Mutating a Minibinder Against a Rhizobium ABA Sandwich Protein

The target is a phage ABA sandwich domain-containing protein from Rhizobium, and the sequence used here may be a single domain of it. Its binding site centers on a β-strand, with neighboring strands, loops and part of a helix around it.

Target sequence: MTIEDIIETLEKTDMPDGRIDAFITCAFLLKQLRPAEPTDFDGPHDYMPSSIRSQHGFLMARPFTHDVNHAIDLCREVRPDAVWHLARGRQTSDDWLYGAQLREIEDGENVLGEAESNHAALALTLAALRAHVAAG

Starting minibinder, 84 residues: MTDEELREAVLKKIRERLKGVRPKVRGVIVDFDPDPDDPDSGGSITFFDENGEELLTVKNAAEVFKAHDKYVFSELYKIIAEKN

Computed backbone of the complex, before any changes:
Amino acid sequence: MTIEDIIETLEKTDMPDGRIDAFITCAFLLKQLRPAEPTDFDGPHDYMPSSIRSQHGFLMARPFTHDVNHAIDLCREVRPDAVWHLARGRQTSDDWLYGAQLREIEDGENVLGEAESNHAALALTLAALRAHVAAG
Amino acid sequence: MTDEELREAVLKKIRERLKGVRPKVRGVIVDFDPDPDDPDSGGSITFFDENGEELLTVKNAAEVFKAHDKYVFSELYKIIAEKN
Repeated sequence: MTIEDIIETLEKTDMPDGRIDAFITCAFLLKQLRPAEPTDFDGPHDYMPSSIRSQHGFLMARPFTHDVNHAIDLCREVRPDAVWHLARGRQTSDDWLYGAQLREIEDGENVLGEAESNHAALALTLAALRAHVAAG
Repeated sequence: MTDEELREAVLKKIRERLKGVRPKVRGVIVDFDPDPDDPDSGGSITFFDENGEELLTVKNAAEVFKAHDKYVFSELYKIIAEKN
């Protein structure tokens, strides 16, 4: 599963996803030379955290799409040259939306990635992944 | 002013004010949901450092930021100076 596949999946489901968290962990924290495969994980797709089989042994996937603090760490990992922000606002009296942006630290008008979601950590994670892809 | 308009104005002001402190302030959370224990609070703004750690949280941020944004950034500068 590529980073673009991860982004597309999160866009379609708009839900925190422990399986996707495992793919992100493999891509950015384990620095694997190949895209991760479903067979690299132990446990059900819908459980969090997932166990990851790596060249360095087993470890737990980090809950990027579930926990804002982990999503903040992802921003720092994938775009250390960015300033991130997360905002919640009411769309209607009962409808809340999180907006996230990563902007260049040197040129704050340059948006590197952005996303919206009903889930705070998902919005920030998706913005970070888009900022990573834009960097090439 | 709608919540969305206020949010965008606050974020724009934050970007402008933080140009002189960019390496030390690396993240911001803006939340316009009132505190459940204080429904008149007007939301909050939380500033984060380069390590993802909280520097300052401003309560009643919508009102304070409209009227006293220089005070908010003065407090932020004090906190940054104390950490160094």

All structures and outcomes described here are model predictions rather than experimental results.

In the starting complex, binder residues R26, V28, V30 and F32 form backbone hydrogen bonds with target W84, L86 and R88, joining the two proteins strand to strand. The binder's first helix rests against target H85, A87 and R103. Each step makes one mutation in the reference, meaning the best design so far, and a mutation is carried forward only if it improves on that design.

Step 1. The mutation is D to Q at position 31, in the binder's first strand, where the aspartate lies against target R88 and forms a salt bridge with it. The modelled interaction is essentially unchanged. Glutamine keeps the packing without the charge pair, and a salt bridge from binder R22 to target E106 also disappears. A negative charge at position 31 therefore seems dispensable. The starting design remains the reference.

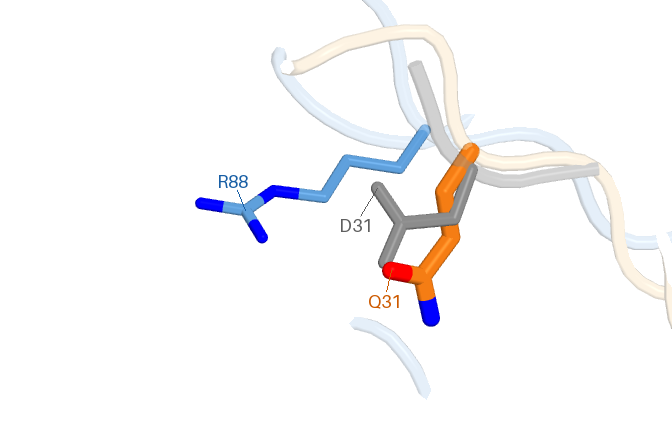
D to Q at position 31 beside target R88, with the old side chain in gray, the new one in orange and target residues in blue. Each close-up shows one of several predicted models, with close polar atoms joined by dashes; the description keeps to bonds found in a majority of the models.

Step 2. N to W at position 51 enlarges a binder loop residue that only grazes target R76. The variant is predicted to bind about as well as the reference and is not kept. The backbone of W51 now hydrogen bonds to R76, while binder E50 loses its equivalent bond, so the result probably reflects an even trade.

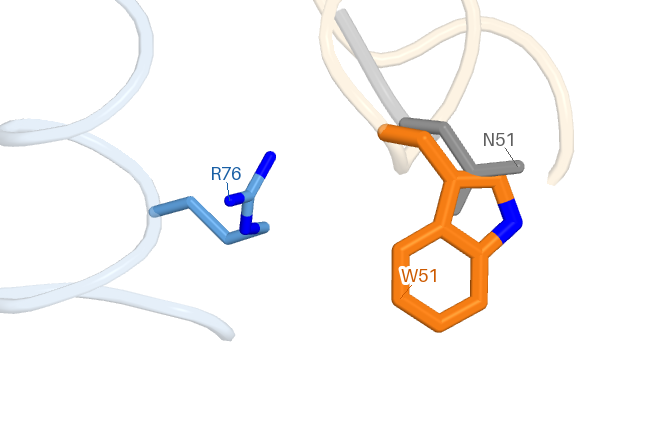
N to W at position 51, shown with target R76.

Step 3. In the binder's first helix, R to M at position 7 replaces a side chain that rests on target A87. The modelled interaction gets weaker, and arginine stays. The variant cannot be placed reliably on the target, so its contacts offer no explanation. One possibility is that a charged residue suits this part of the helix better than a nonpolar one.

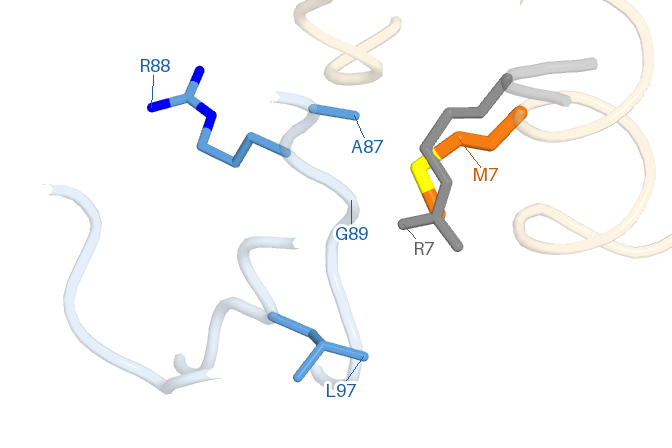
R to M at position 7, with target A87, R88, G89 and L97.

Step 4. P to V at position 34 alters the loop after the binder's first strand, where proline makes marginal contact with target R90. Predicted binding holds steady, as does the reference. Valine brushes target R90 and W96, binder V28 gains contact with target H85, and binder R22 loses its salt bridge to target E106. Neither side chain appears to engage the target enough to matter.

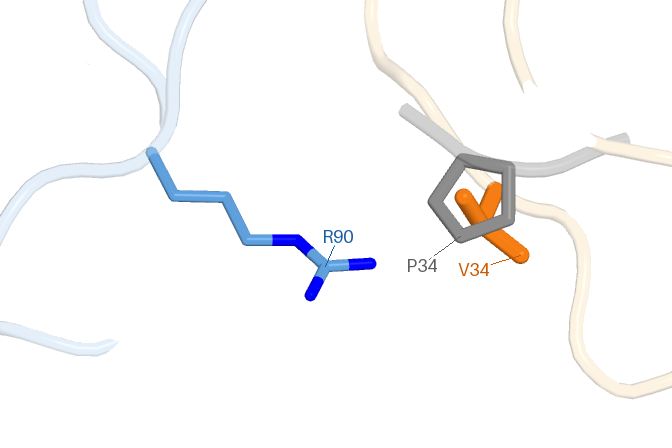
P to V at position 34, next to target R90.

Step 5. In the same loop, D to W at position 33 replaces an aspartate that contacts target R88 and W96 and pairs its charge with R88. There is no appreciable change in the modelled interaction, so aspartate is retained. Tryptophan lies against target R90 and W96, and its broad ring may roughly compensate for the missing salt bridge.

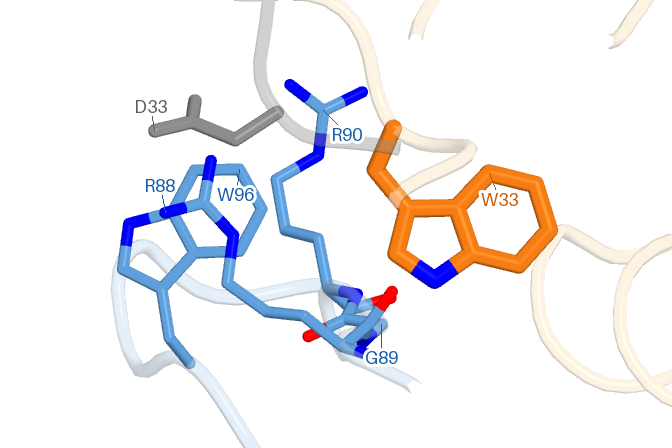
D to W at position 33, among target R88, G89, R90 and W96.

Step 6. G to L at position 27 adds a side chain within the binder's pairing strand, where glycine lightly touches target V83 and W84. This variant is predicted to bind far worse and is discarded. No dependable arrangement of the complex emerges. Because position 27 lies between residues that hydrogen bond to target W84, leucine plausibly crowds the strands apart.

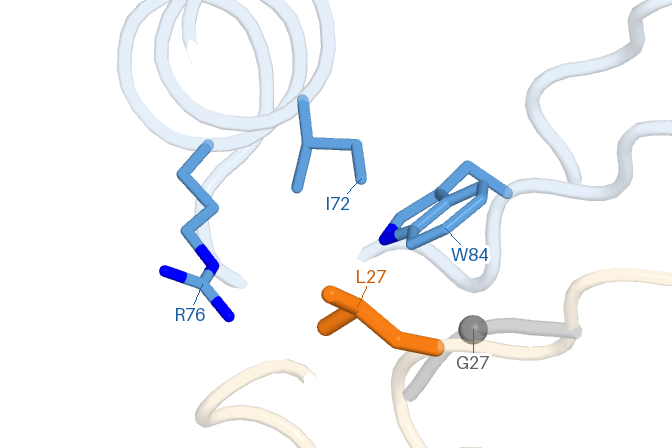
G to L at position 27, with target I72, R76 and W84.

Step 7. F to I at position 48 changes a residue of the binder's second strand whose ring sits against target I72 and W84. The modelled interaction weakens, leaving the reference as it is. The new complex is too uncertain for its contacts to be read. Isoleucine is still hydrophobic, but being shorter and branched near the backbone, it may fail to reach the surface that phenylalanine covers.

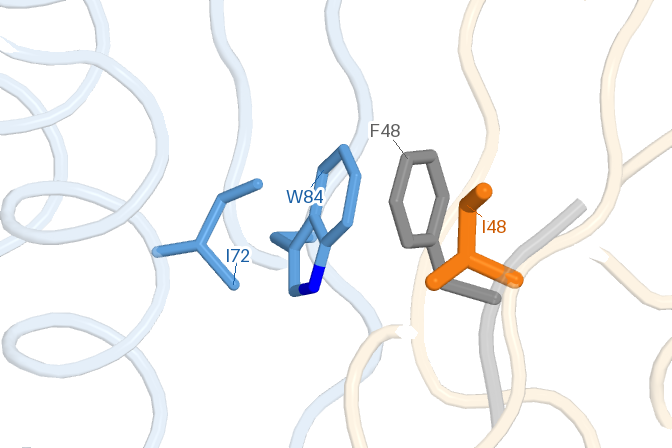
F to I at position 48, beside target I72 and W84.

Step 8. R to L at position 26 acts on the binder's first strand. The arginine hydrogen bonds to the backbone of target P80 and A82, leans on I105, and pairs through its own backbone with W84. Predicted binding is much worse, and the mutation is dropped. No trustworthy binding geometry remains. A likely cause is that the leucine side chain cannot donate hydrogen bonds to the target's backbone carbonyls.

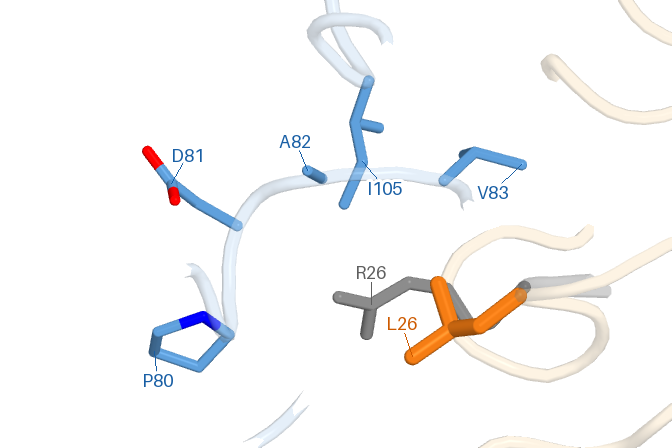
R to L at position 26, with target P80, D81, A82, V83 and I105.

Step 9. D to R at position 69 reverses a charge in the binder's second helix, at a residue with no consistent target contact. The modelled interaction gets stronger, and this variant becomes the reference. Arginine makes no consistent contact either, but the binder shifts on the target. Binder V28 meets target H85, binder F73 meets target A87, and binder D33 hydrogen bonds to the backbone of target R90. In the binder's first helix, R7 and L11 lose their packing, and R15 no longer sits near the like charge of target R103. The benefit appears indirect, and the contacts do not reveal why the shift occurs.

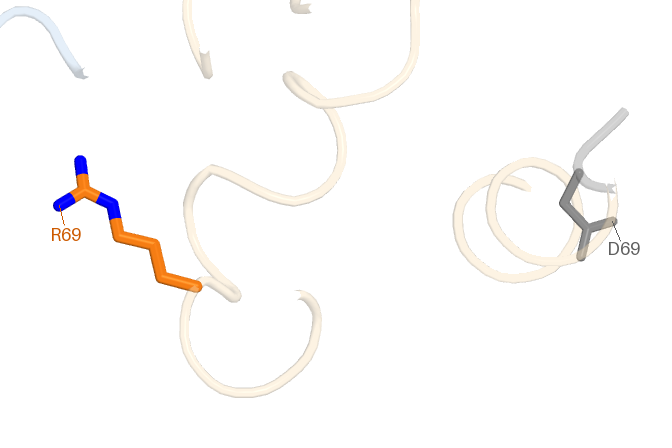
D to R at position 69, with the old binder overlaid on the new pose and no target residue near enough to draw.

Step 10. With R69 in place, V to I at position 28 lengthens a binder strand residue that touches target H85 and pairs with the backbone of W84 and L86. The two designs are predicted to bind about equally, so valine stays. Isoleucine reproduces the same contacts, suggesting that its extra carbon fits but adds little.

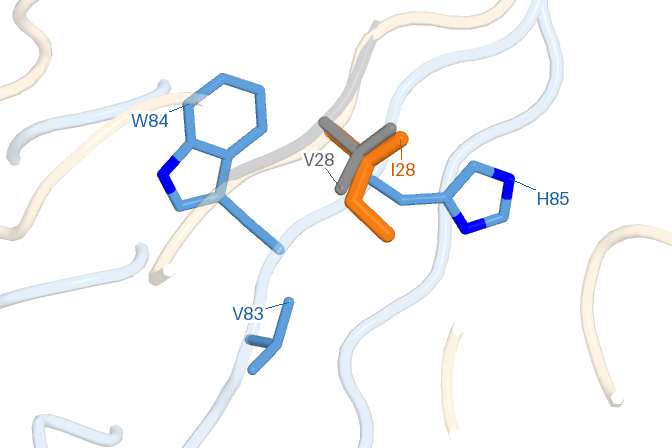
V to I at position 28, alongside target V83, W84 and H85.

Step 11. D to Y at position 31 puts an aromatic ring where the binder has a salt bridge to target R88. The modelled interaction stays level, and tyrosine is not adopted. Its side chain lies against R88 in place of the charge pair. Together with step 1, this suggests that packing against that arginine serves about as well as complementing its charge.

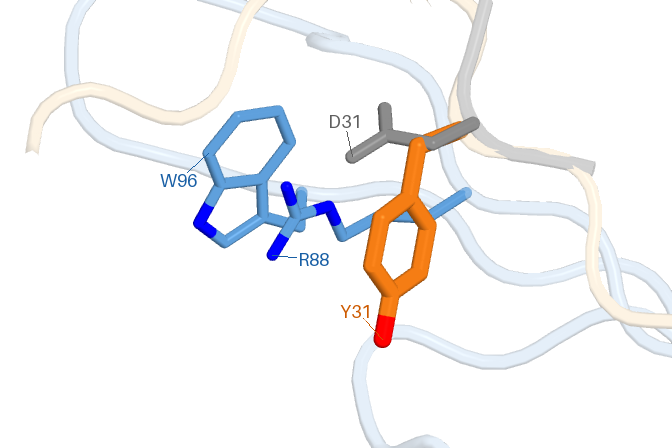
D to Y at position 31, with target R88 and W96.

Step 12. F to G at position 48 removes the binder side chain that rests on target W84. The result is a far weaker modelled interaction, and phenylalanine is kept. Glycine has no lasting contact with the target, although binder R69 now reaches target Q91. As in step 7, the ring seems to be needed against W84, and the flexibility of glycine may also loosen the binder's own sheet.

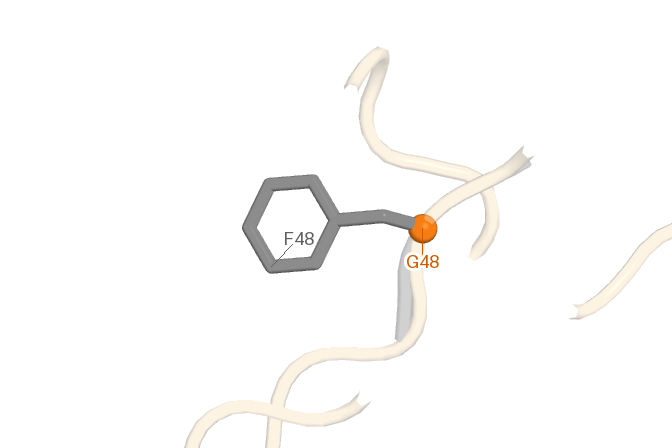
F to G at position 48, with the old binder superimposed on the new pose and no target residue within drawing range.

Step 13. G to A at position 27 adds just a methyl group where the binder skims target V83 and W84. The variant is predicted to bind much worse and is set aside. As with leucine, the binder finds no reliable placement. The position may have no room for a side chain, or it may require a backbone shape that glycine adopts most easily.

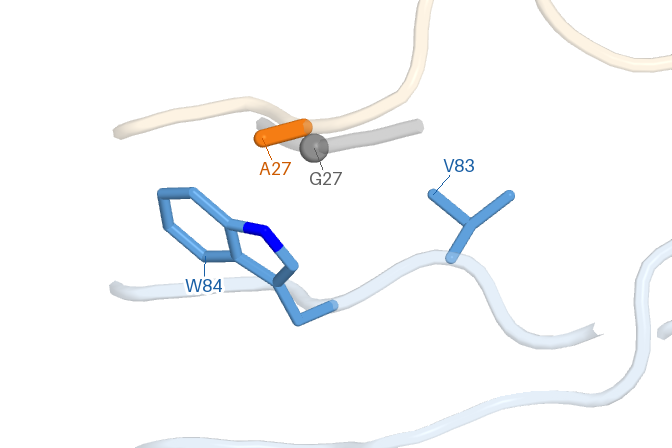
G to A at position 27, beside target V83 and W84.

Step 14. In the binder's second helix, Y to W at position 77 replaces a tyrosine that touches target G108 and hydrogen bonds to its backbone. Predicted binding improves, and W77 joins R69 in the reference. Tryptophan spreads over target R103, D107 and G108 and hydrogen bonds to the backbone of E104. Elsewhere, binder D33 gains a salt bridge to target R90, and binder F73 reaches target L86. The gain may come from a better seating of this helix against the target.

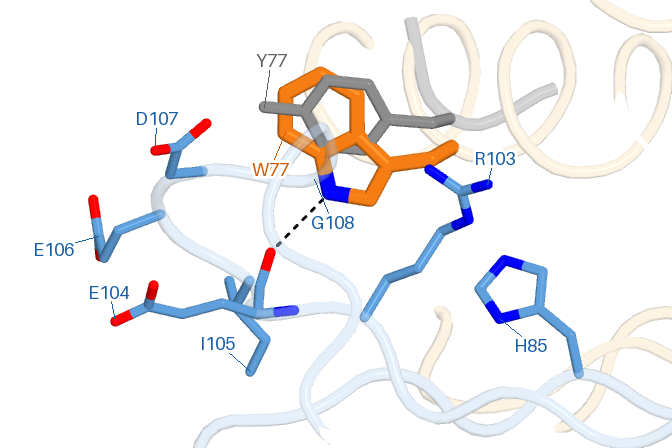
Y to W at position 77, with target H85 and the stretch from R103 to G108.

Step 15. V to M at position 30 changes a binder strand residue that sits on target A87 and shares backbone hydrogen bonds with L86 and R88. The modelled interaction gets weaker, so valine remains. Methionine preserves these contacts and adds target H85, while binder D31 and D33 gain packing along target R88 to R90. However, binder I29 loses target L86, and binder F73 loses L86 and A87. The longer side chain probably displaces its hydrophobic neighbors from the target strand.

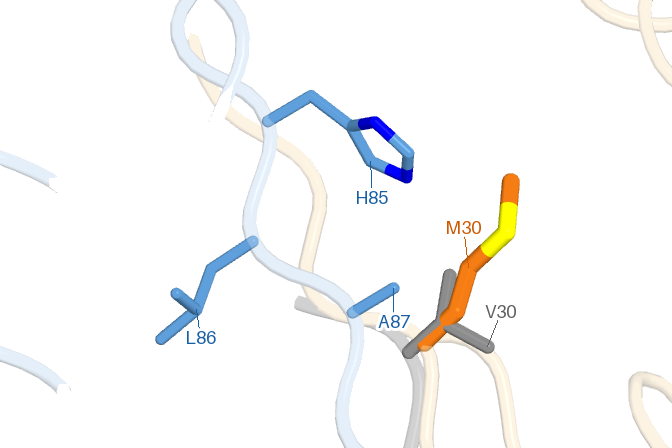
V to M at position 30, against target H85, L86 and A87.

Step 16. G to S at position 27 introduces a small polar group at the binder's glancing contact with target V83 and W84. Predicted binding falls sharply, and the reference keeps glycine. Once more, the complex has no well-defined arrangement. Leucine, alanine and serine differ in size and polarity yet fare alike, which points to a need for glycine itself.

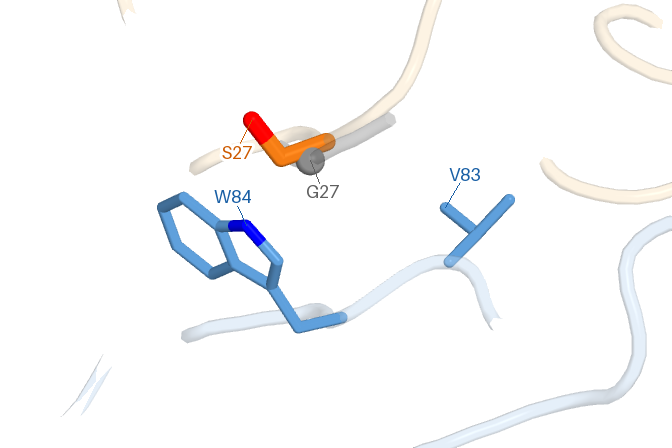
G to S at position 27, shown with target V83 and W84.

Step 17. W to S at position 77 removes the binder ring that covers target R103, D107 and G108 and bonds to the backbone of E104. This variant is predicted to bind better, so serine replaces tryptophan in the reference. S77 still touches G108 and now hydrogen bonds to target H85. Binder K78 gains a salt bridge to target E109, binder D31 settles against target R88, and binder D33 exchanges its salt bridge with target R90 for packing. Since both a larger and a smaller residue improve on tyrosine, size alone cannot explain the series. The available hydrogen bond and the seating of the helix may matter more.

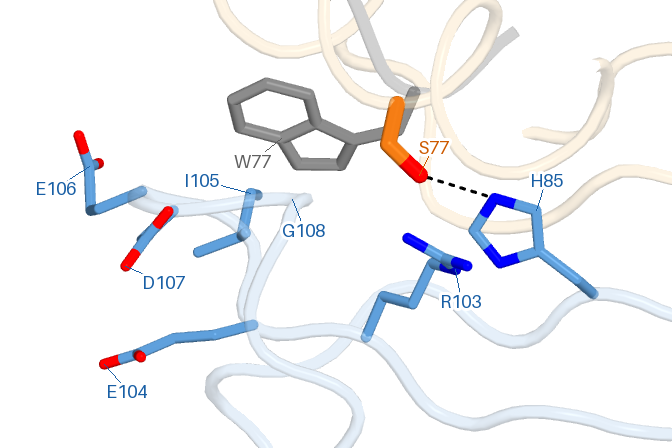
W to S at position 77, with target H85 and residues R103 through G108.

Step 18. I to F at position 29 alters a side chain in the binder's pairing strand that contacts target W84 and L86. The modelled interaction strengthens, and F29 enters the reference alongside R69 and S77. The ring lies against target L86 and R88, and binder F32 also gains packing with R88. A hydrogen bond from the backbone of binder R26 to target W84 is lost, though their backbone-to-backbone pairing persists. A flat ring plausibly suits the surface formed by the leucine and the long arginine side chain.

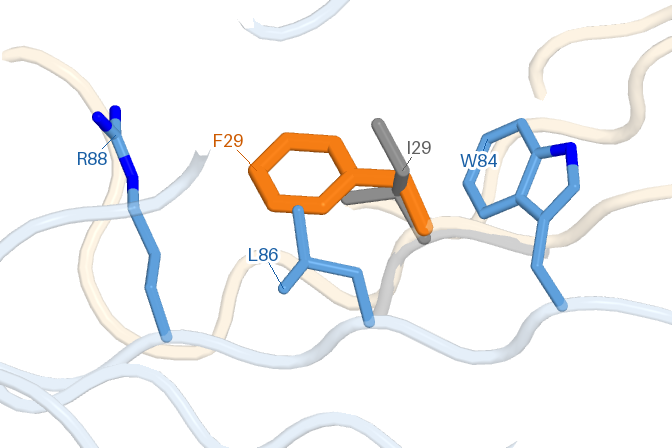
I to F at position 29, with target W84, L86 and R88.

Step 19. F to Y at position 29 adds a hydroxyl to the binder ring resting on target L86 and R88. Predicted binding is about the same, and phenylalanine stays. Tyrosine keeps the packing and adds a hydrogen bond to R88. That bond may only repay the cost of separating the polar groups from water.

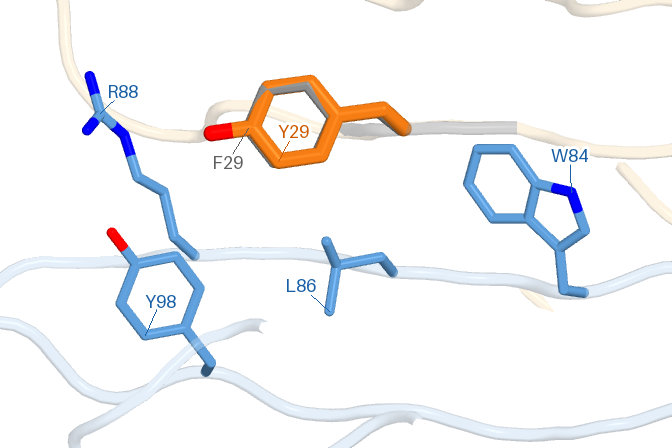
F to Y at position 29, with target W84, L86, R88 and Y98.

The best design overall is the variant from step 18, which is predicted to bind far better than the start. It carries I to F at position 29, D to R at position 69 and Y to S at position 77, the last by way of tryptophan.

Final sequence: MTDEELREAVLKKIRERLKGVRPKVRGVFVDFDPDPDDPDSGGSITFFDENGEELLTVKNAAEVFKAHRKYVFSELSKIIAEKN

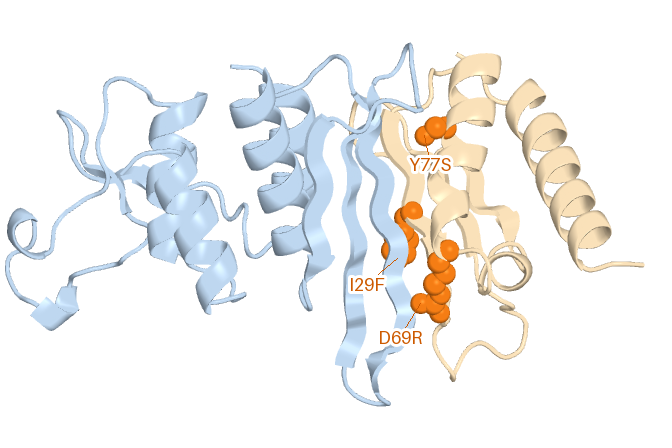
The whole final complex, with the target in pale blue, the binder in pale orange and the side chains that differ from the start as orange spheres.

For this target, the predictions favor a binder strand whose positions 26, 28, 30 and 32 pair with the backbone of target W84, L86 and R88. Along that strand they favor arginine at 26, glycine at 27, valine or isoleucine at 28, phenylalanine or tyrosine at 29, and a compact valine at 30. Beside it, binder F48 supplies a ring against target W84. In the binder's second helix, the preferred arrangement has F73 over target H85 to A87, a serine at 77 that hydrogen bonds to target H85, and arginine rather than aspartate at 69, apparently for an indirect reason.

Binder positions 31, 33, 34 and 51 accept the mutations tried without predicted gain, and neither aspartate's salt bridge to target R88 appears essential on its own. The predictions argue against adding a side chain at 27, placing leucine at 26, removing the ring at 48 or lengthening 30 to methionine. In the starting arrangement, they also disfavor methionine at 7.